# Nanobody mutations at an interface with TonB

The starting design was a 113-residue nanobody modelled against the energy transducer TonB from the Chryseobacterium group.

Target: MKIKITLIGLLLSIISYAQELPTTGVQTYSQNTKESKTNNNKVYTDVEQAPEFPGGINAFRKKFAENLDLSKIEAKGVVSSELSFTIEKDGTLTDLKAEGKNAQFNSSVIAAVKSIKMKWIPGKMDGGYVRSTFKMPLRMAFE

Starting nanobody: QVQLQESGGGLVQAGGSLRLSCAASGNTFSIYVMGWYRQAPGKEREFVAAISRRGSAAYADSVKGRFTISRDNAKNTVYLQMNSLKPEDTAVYYCASLFDGYWGQGTQVTVSS

Backbone model:
Amino acid sequence: MKIKITLIGLLLSIISYAQELPTTGVQTYSQNTKESKTNNNKVYTDVEQAPEFPGGINAFRKKFAENLDLSKIEAKGVVSSELSFTIEKDGTLTDLKAEGKNAQFNSSVIAAVKSIKMKWIPGKMDGGYVRSTFKMPLRMAFE
Amino acid sequence: QVQLQESGGGLVQAGGSLRLSCAASGNTFSIYVMGWYRQAPGKEREFVAAISRRGSAAYADSVKGRFTISRDNAKNTVYLQMNSLKPEDTAVYYCASLFDGYWGQGTQVTVSS
């Protein structure tokens, strides 16, 4: 049975974080801190207005699919990855990751996203742009 | 919505060639990665080849070097050039969109000894 790539674009969902064990990058953006000026580095997972690609998620899907390179991927079985990145206050992307078992698929996903030059509209909180996360599961069946 | 129509199947002698075509209708991102699958009698459907909108391609090991996938984006058409055909290539060949899983109705390819 074939499973299509579902862009259930996980527009930032409501996630409450407790302060947790210090890991490298994760703990640097705790949302429990109330020092608003020093928290300009905070990455929000729960925002009042979600970040948006110009033209919407389908425009992002088209740009991503246009730039995806298949030639290096071992075409065997099902490949899957979770794409994630941070949308900065200026609409640029940082912390771009593709996490999955197929390294070649992950590399192609990352390269495809990097090829998209259009900036995102950042998320909003309290009337201002904030840094926020975006995640999207990806899957292609070569079976 | 995407509709896919295959053509170009038929009967061919071993060592021969066929070219399959798949016309796609619809204007969605789902046609950006297109491919071919095949199903032989009594077997599960298997992947044959895929092509991105920009022309990068992937192939199953069993067809590398013999089959070539290509596309004409102006016509929304994907092609499968099948050379050096073998009896084990006998199957119904399906065009598919790999992102959303739309399928054509299939075209029969029969390779005789």

Numbering is sequential along each chain, rather than by an antibody scheme. The nanobody's CDR1 residues F29 and Y32 lay along a TonB helix spanning R61 to N67, while CDR2 met the helix end and the loop around L70. CDR3 and framework residues Y37 and F47 covered the target's M140 to F142.

All structures and outcomes here were computed, and none was measured. Each design was built on and compared with the reference, the best design up to that point. Mutations always refer to the nanobody.

## I31T

I31, in CDR1, had no steady contact with TonB. With threonine there, predicted binding was much weaker. The model found no reliable pose, which the original contacts did not explain.

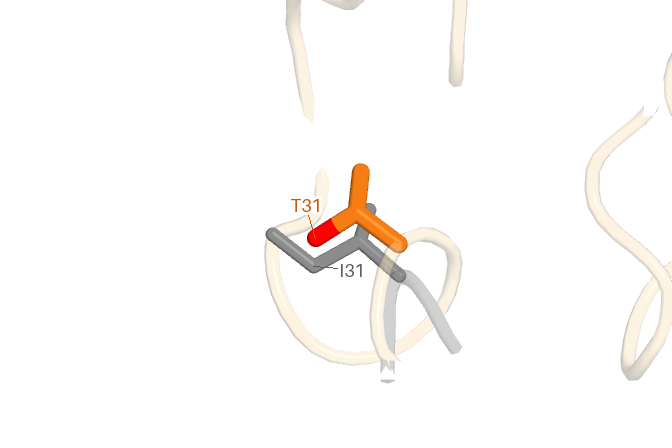
I31T, with no target residue in range; close-ups show old side chains in gray, new ones in orange and target residues in blue. Only one of the repeated predictions is pictured each time, with dashes for its possible hydrogen bonds; only those that persist from model to model count as bonds in the text.

## A96G + F99Y

In CDR3, A96 made no lasting target contact and F99 rested on TonB A65. The double mutant was far less likely to bind, by the model, and could not be placed confidently. Glycine may have loosened the loop, or the added hydroxyl may have suited a nonpolar surface poorly.

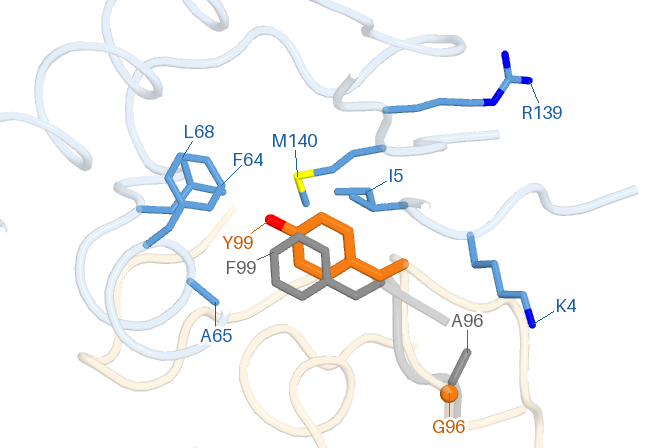
A96G + F99Y with target residues including F64, A65, L68 and M140.

## D100L

D100 in CDR3 only grazed TonB I5. Predicted affinity fell sharply on replacing it with leucine. No dependable pose emerged, and so marginal a contact offered little explanation.

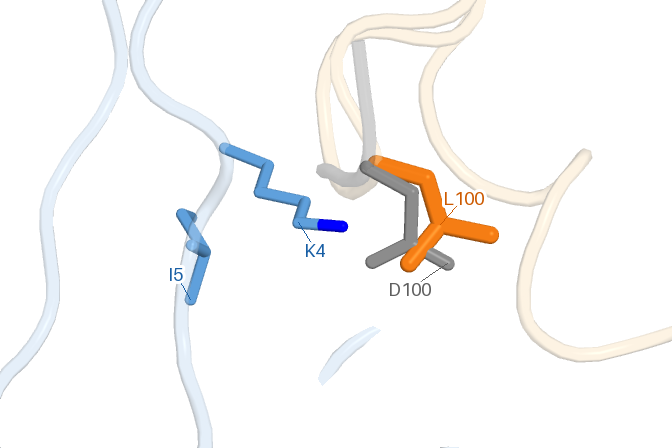
D100L with target K4 and I5.

## I51H + A96G

CDR2 residue I51 brushed TonB L70, while A96 had no steady partner. Predicted binding was far weaker, and the pose was uncertain. Either mutation could have disturbed the nanobody's own packing.

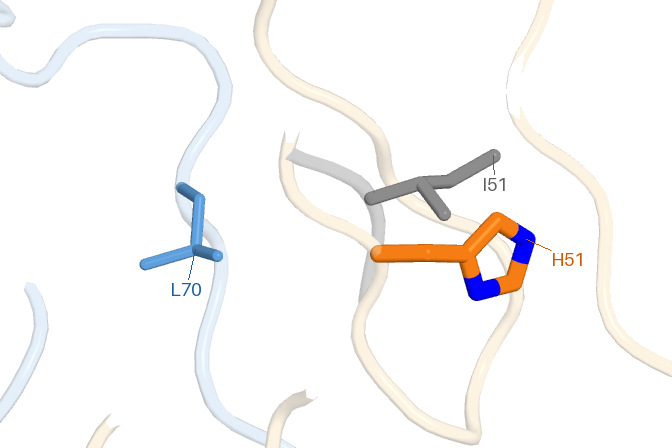
I51H with target L70.

## Y32K

Y32 lay against K62, A65 and E66 of the target helix. Lysine made the nanobody much less likely to bind, by the model. No pose was convincing; a flexible cation near TonB K62 may have been a poor substitute for the broad ring.

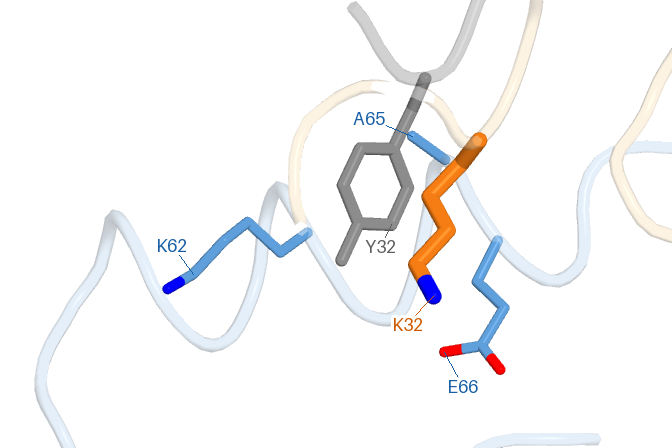
Y32K with target K62, A65 and E66.

## R53I + A58P

In CDR2, R53 skimmed TonB E66, and A58 just reached TonB L70, A75 and F142. Predicted affinity dropped steeply, with no trustworthy pose. Proline may have strained the backbone, although the two mutations were not separated.

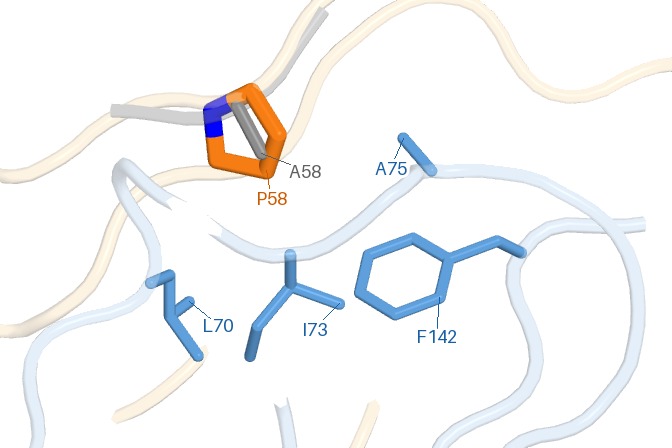
A58P with target L70, I73, A75 and F142.

## F29V

F29 leaned on TonB R61 and K62. Predicted binding was weaker with valine. The pose shifted and V29 only brushed K62, suggesting that it was too short to cover these long target side chains.

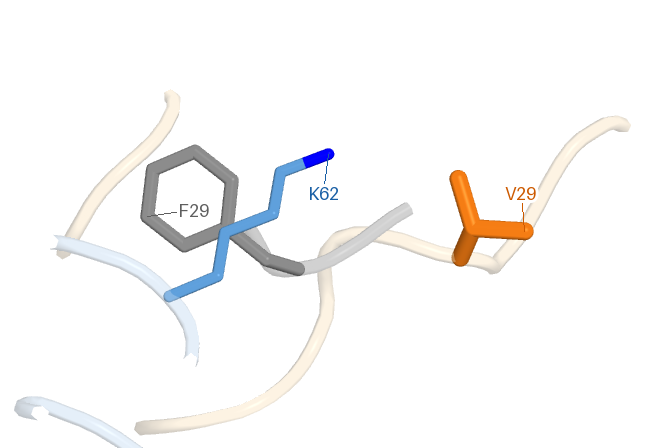
F29V with target K62.

## R53Y

R53 had only a glancing contact with TonB E66. Tyrosine raised predicted affinity, and this design became the reference. Y53 packed against E66, so a ring covering the glutamate's carbon chain apparently served better than a loosely placed opposite charge.

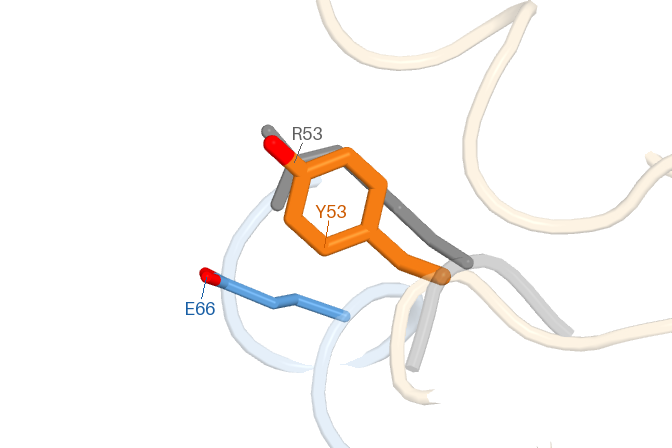
R53Y with target E66.

## A58I + F99L

A58 sat at the edge of the target's L70, A75 and F142, while F99 contacted TonB A65, L68 and M140 in this reference. Predicted binding became much stronger, and both mutations were carried forward with R53Y.

I58 now packed against all three of its neighbours, plausibly filling a hydrophobic space that alanine had left open. L99 retained A65 and M140. Nanobody S56 traded packing on TonB D69 for S71, and a salt bridge from nanobody D61 to TonB K76 disappeared. Neither mutation was tested alone, so the gain belonged to the pair.

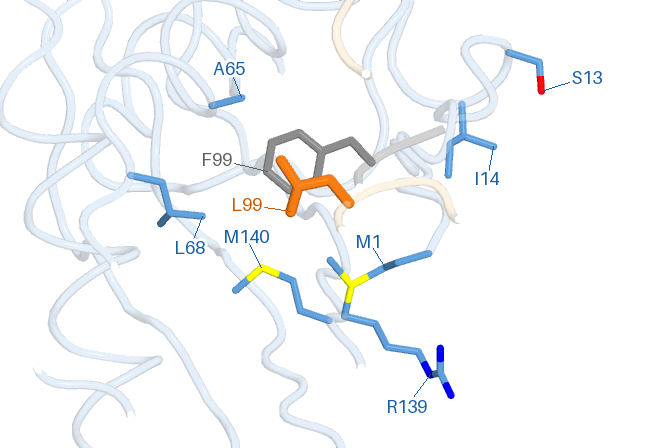
F99L with target residues including A65, L68, R139 and M140.

## S56L + G101S

S56 in CDR2 hydrogen-bonded to TonB D69 and the L70 backbone and touched S71; G101 in CDR3 had no steady contact. Predicted affinity fell substantially. L56 merely packed on D69, and S101 found no partner. The lost hydrogen bonds were a likely cost, and the return of the salt bridge to TonB K76 did not compensate.

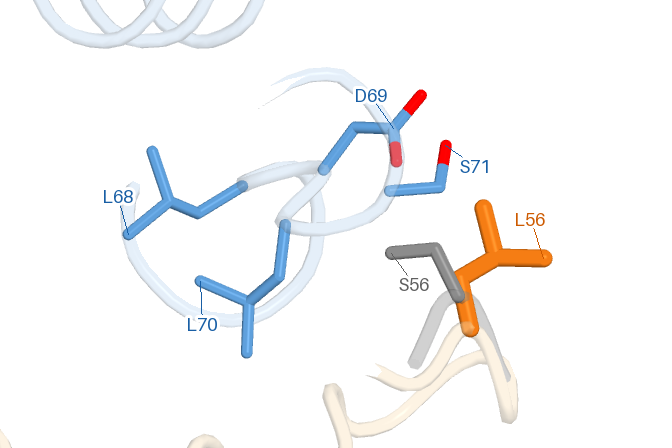
S56L with target L68, D69, L70 and S71.

## S56Y + I58Y

S56 supplied two hydrogen bonds to the target loop, and I58 covered TonB L70, A75 and F142. With two tyrosines, the design was far less likely to bind, by the model. Y56 kept only the S71 contact, while Y58 bonded to the L70 backbone and retained A75 and F142. The pose shifted, drawing nanobody Y32 off TonB K62 and E66. Together the rings were probably too bulky for the original arrangement.

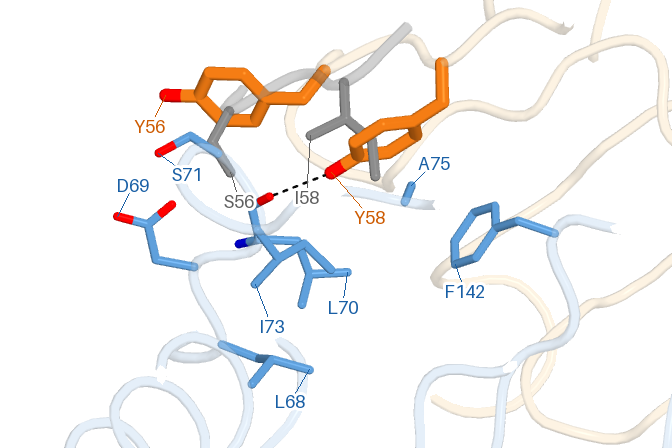
S56Y + I58Y with target residues including L70, S71, A75 and F142.

## I31T + D100L

Neither I31 nor D100 steadily contacted TonB in the reference. Predicted binding weakened greatly, as it had with each mutation on the starting design. The new side chains also found no partners, while nanobody V33 lost TonB L70 and L99 lost A65. An indirect effect on loop shape was plausible.

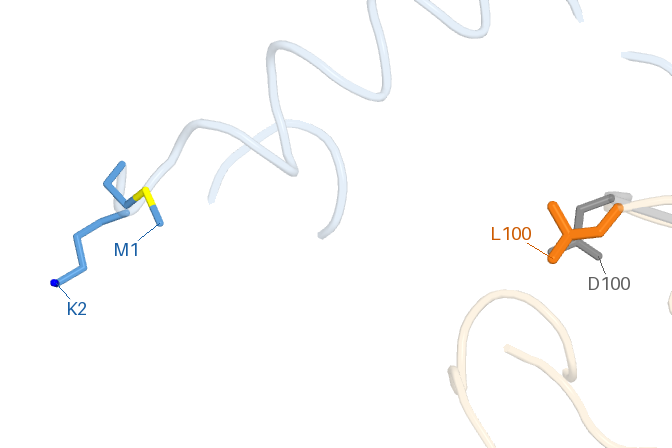
D100L with target M1 and K2.

## S52G

S52 in CDR2 rested against TonB L70. Glycine left predicted affinity essentially unchanged, and the reference was kept. G52 only skirted TonB L68 and L70; nanobody S56 gained packing on D69, and R54 lost its bond to the E66 backbone. The serine side chain appeared dispensable.

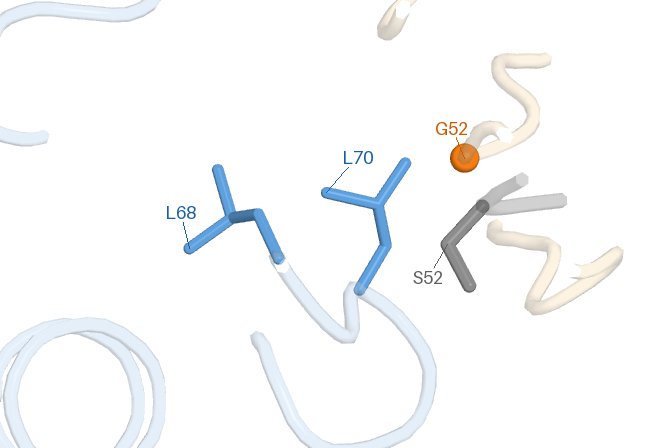
S52G with target L68 and L70.

## Y32E + D100L

Y32 covered TonB K62, A65 and E66, whereas D100 had no regular partner. Predicted binding was much weaker. The pose moved, E32 made no steady contact, L100 grazed TonB L10, and nanobody F29 left A65. Losing the ring may have contributed, but D100L had already been unfavorable alone.

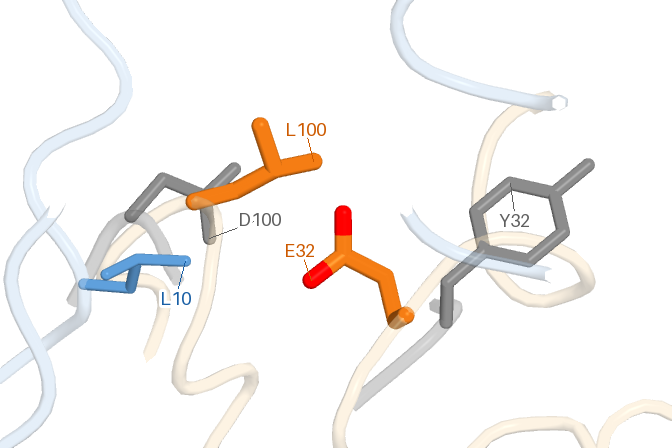
Y32E + D100L with target L10.

## V33P

V33 in CDR1 packed against TonB L70. Proline lowered predicted affinity considerably. In a shifted pose, P33 only brushed TonB A65, L68 and L70. Nanobody I31 gained K62, but F29 lost R61 and A65 and Y32 lost E66, suggesting that proline had displaced the neighbouring rings.

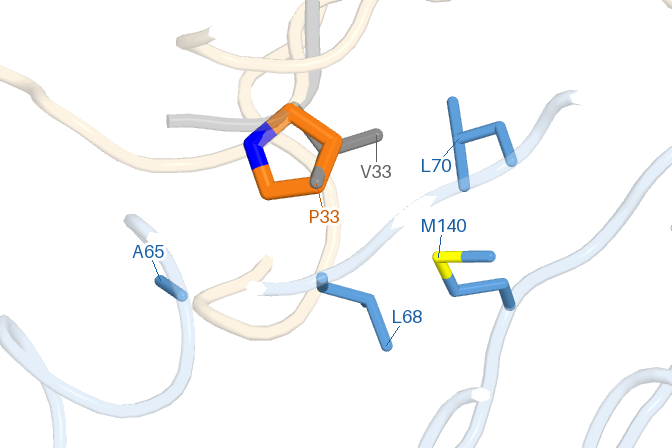
V33P with target A65, L68, L70 and M140.

## Y32E + V33P

Y32 lay on the target helix and V33 on TonB L70. This pair was about as likely to bind as the reference, by the model, and was not adopted. P33 now packed on TonB L68, L70 and M140, and E32 on A65. Nanobody F29 moved from R61 and A65 to TonB N58, and L99 lost A65. Replacing the tyrosine may have let proline settle into the hydrophobic patch, offsetting those losses.

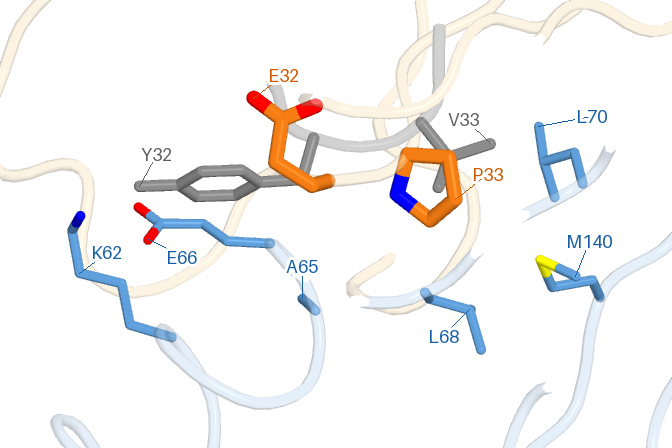
Y32E + V33P with target K62, A65, E66, L68, L70 and M140.

## V33P + A57T

V33 contacted TonB L70, while A57 in CDR2 had no steady partner. Predicted binding was weaker. With Y32 present, P33 again made only glancing contacts, and the same helix contacts were lost as with V33P alone. T57 just reached TonB L70 and S71 and may have softened the decline.

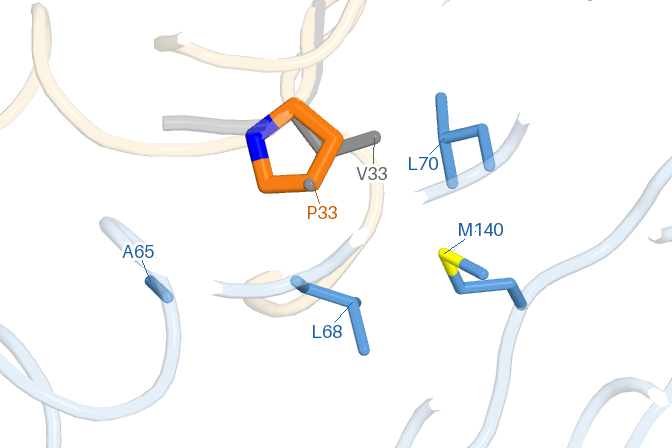
V33P with target A65, L68, L70 and M140.

## The final design and what the predictions favored

The best design was R53Y + A58I + F99L, with a confidently modelled interface and much stronger predicted binding than the start.

Final nanobody: QVQLQESGGGLVQAGGSLRLSCAASGNTFSIYVMGWYRQAPGKEREFVAAISYRGSAIYADSVKGRFTISRDNAKNTVYLQMNSLKPEDTAVYYCASLLDGYWGQGTQVTVSS

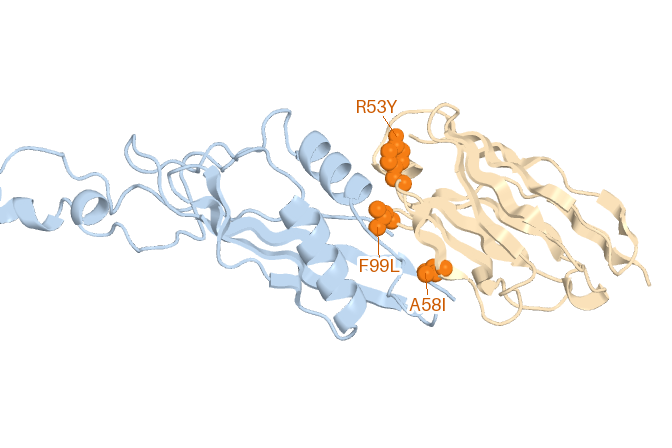
The final complex, with TonB in pale blue, the nanobody in pale orange and the mutated side chains as orange spheres.

Along the TonB helix, the predictions favored aromatic side chains at nanobody positions 29, 32 and 53, covering the target's R61, K62, A65 and E66. Against the hydrophobic surface of TonB L70, A75, M140 and F142, they favored aliphatic V33, I58, L98 and L99, although I58 and L99 were only assessed together. Small, polar S56 suited the target loop around D69, and position 52 tolerated glycine. Nanobody Y37 and R54 supplied hydrogen bonds and F47 added packing, but these three and L98 were never varied.

The predictions argued against shortening F29, placing lysine at 32, or introducing large side chains at 56, though the last were tried only in pairs. Proline at 33 was tolerated only alongside Y32E. They also favored keeping I31 and D100, where mutations were costly despite little or no direct contact with TonB.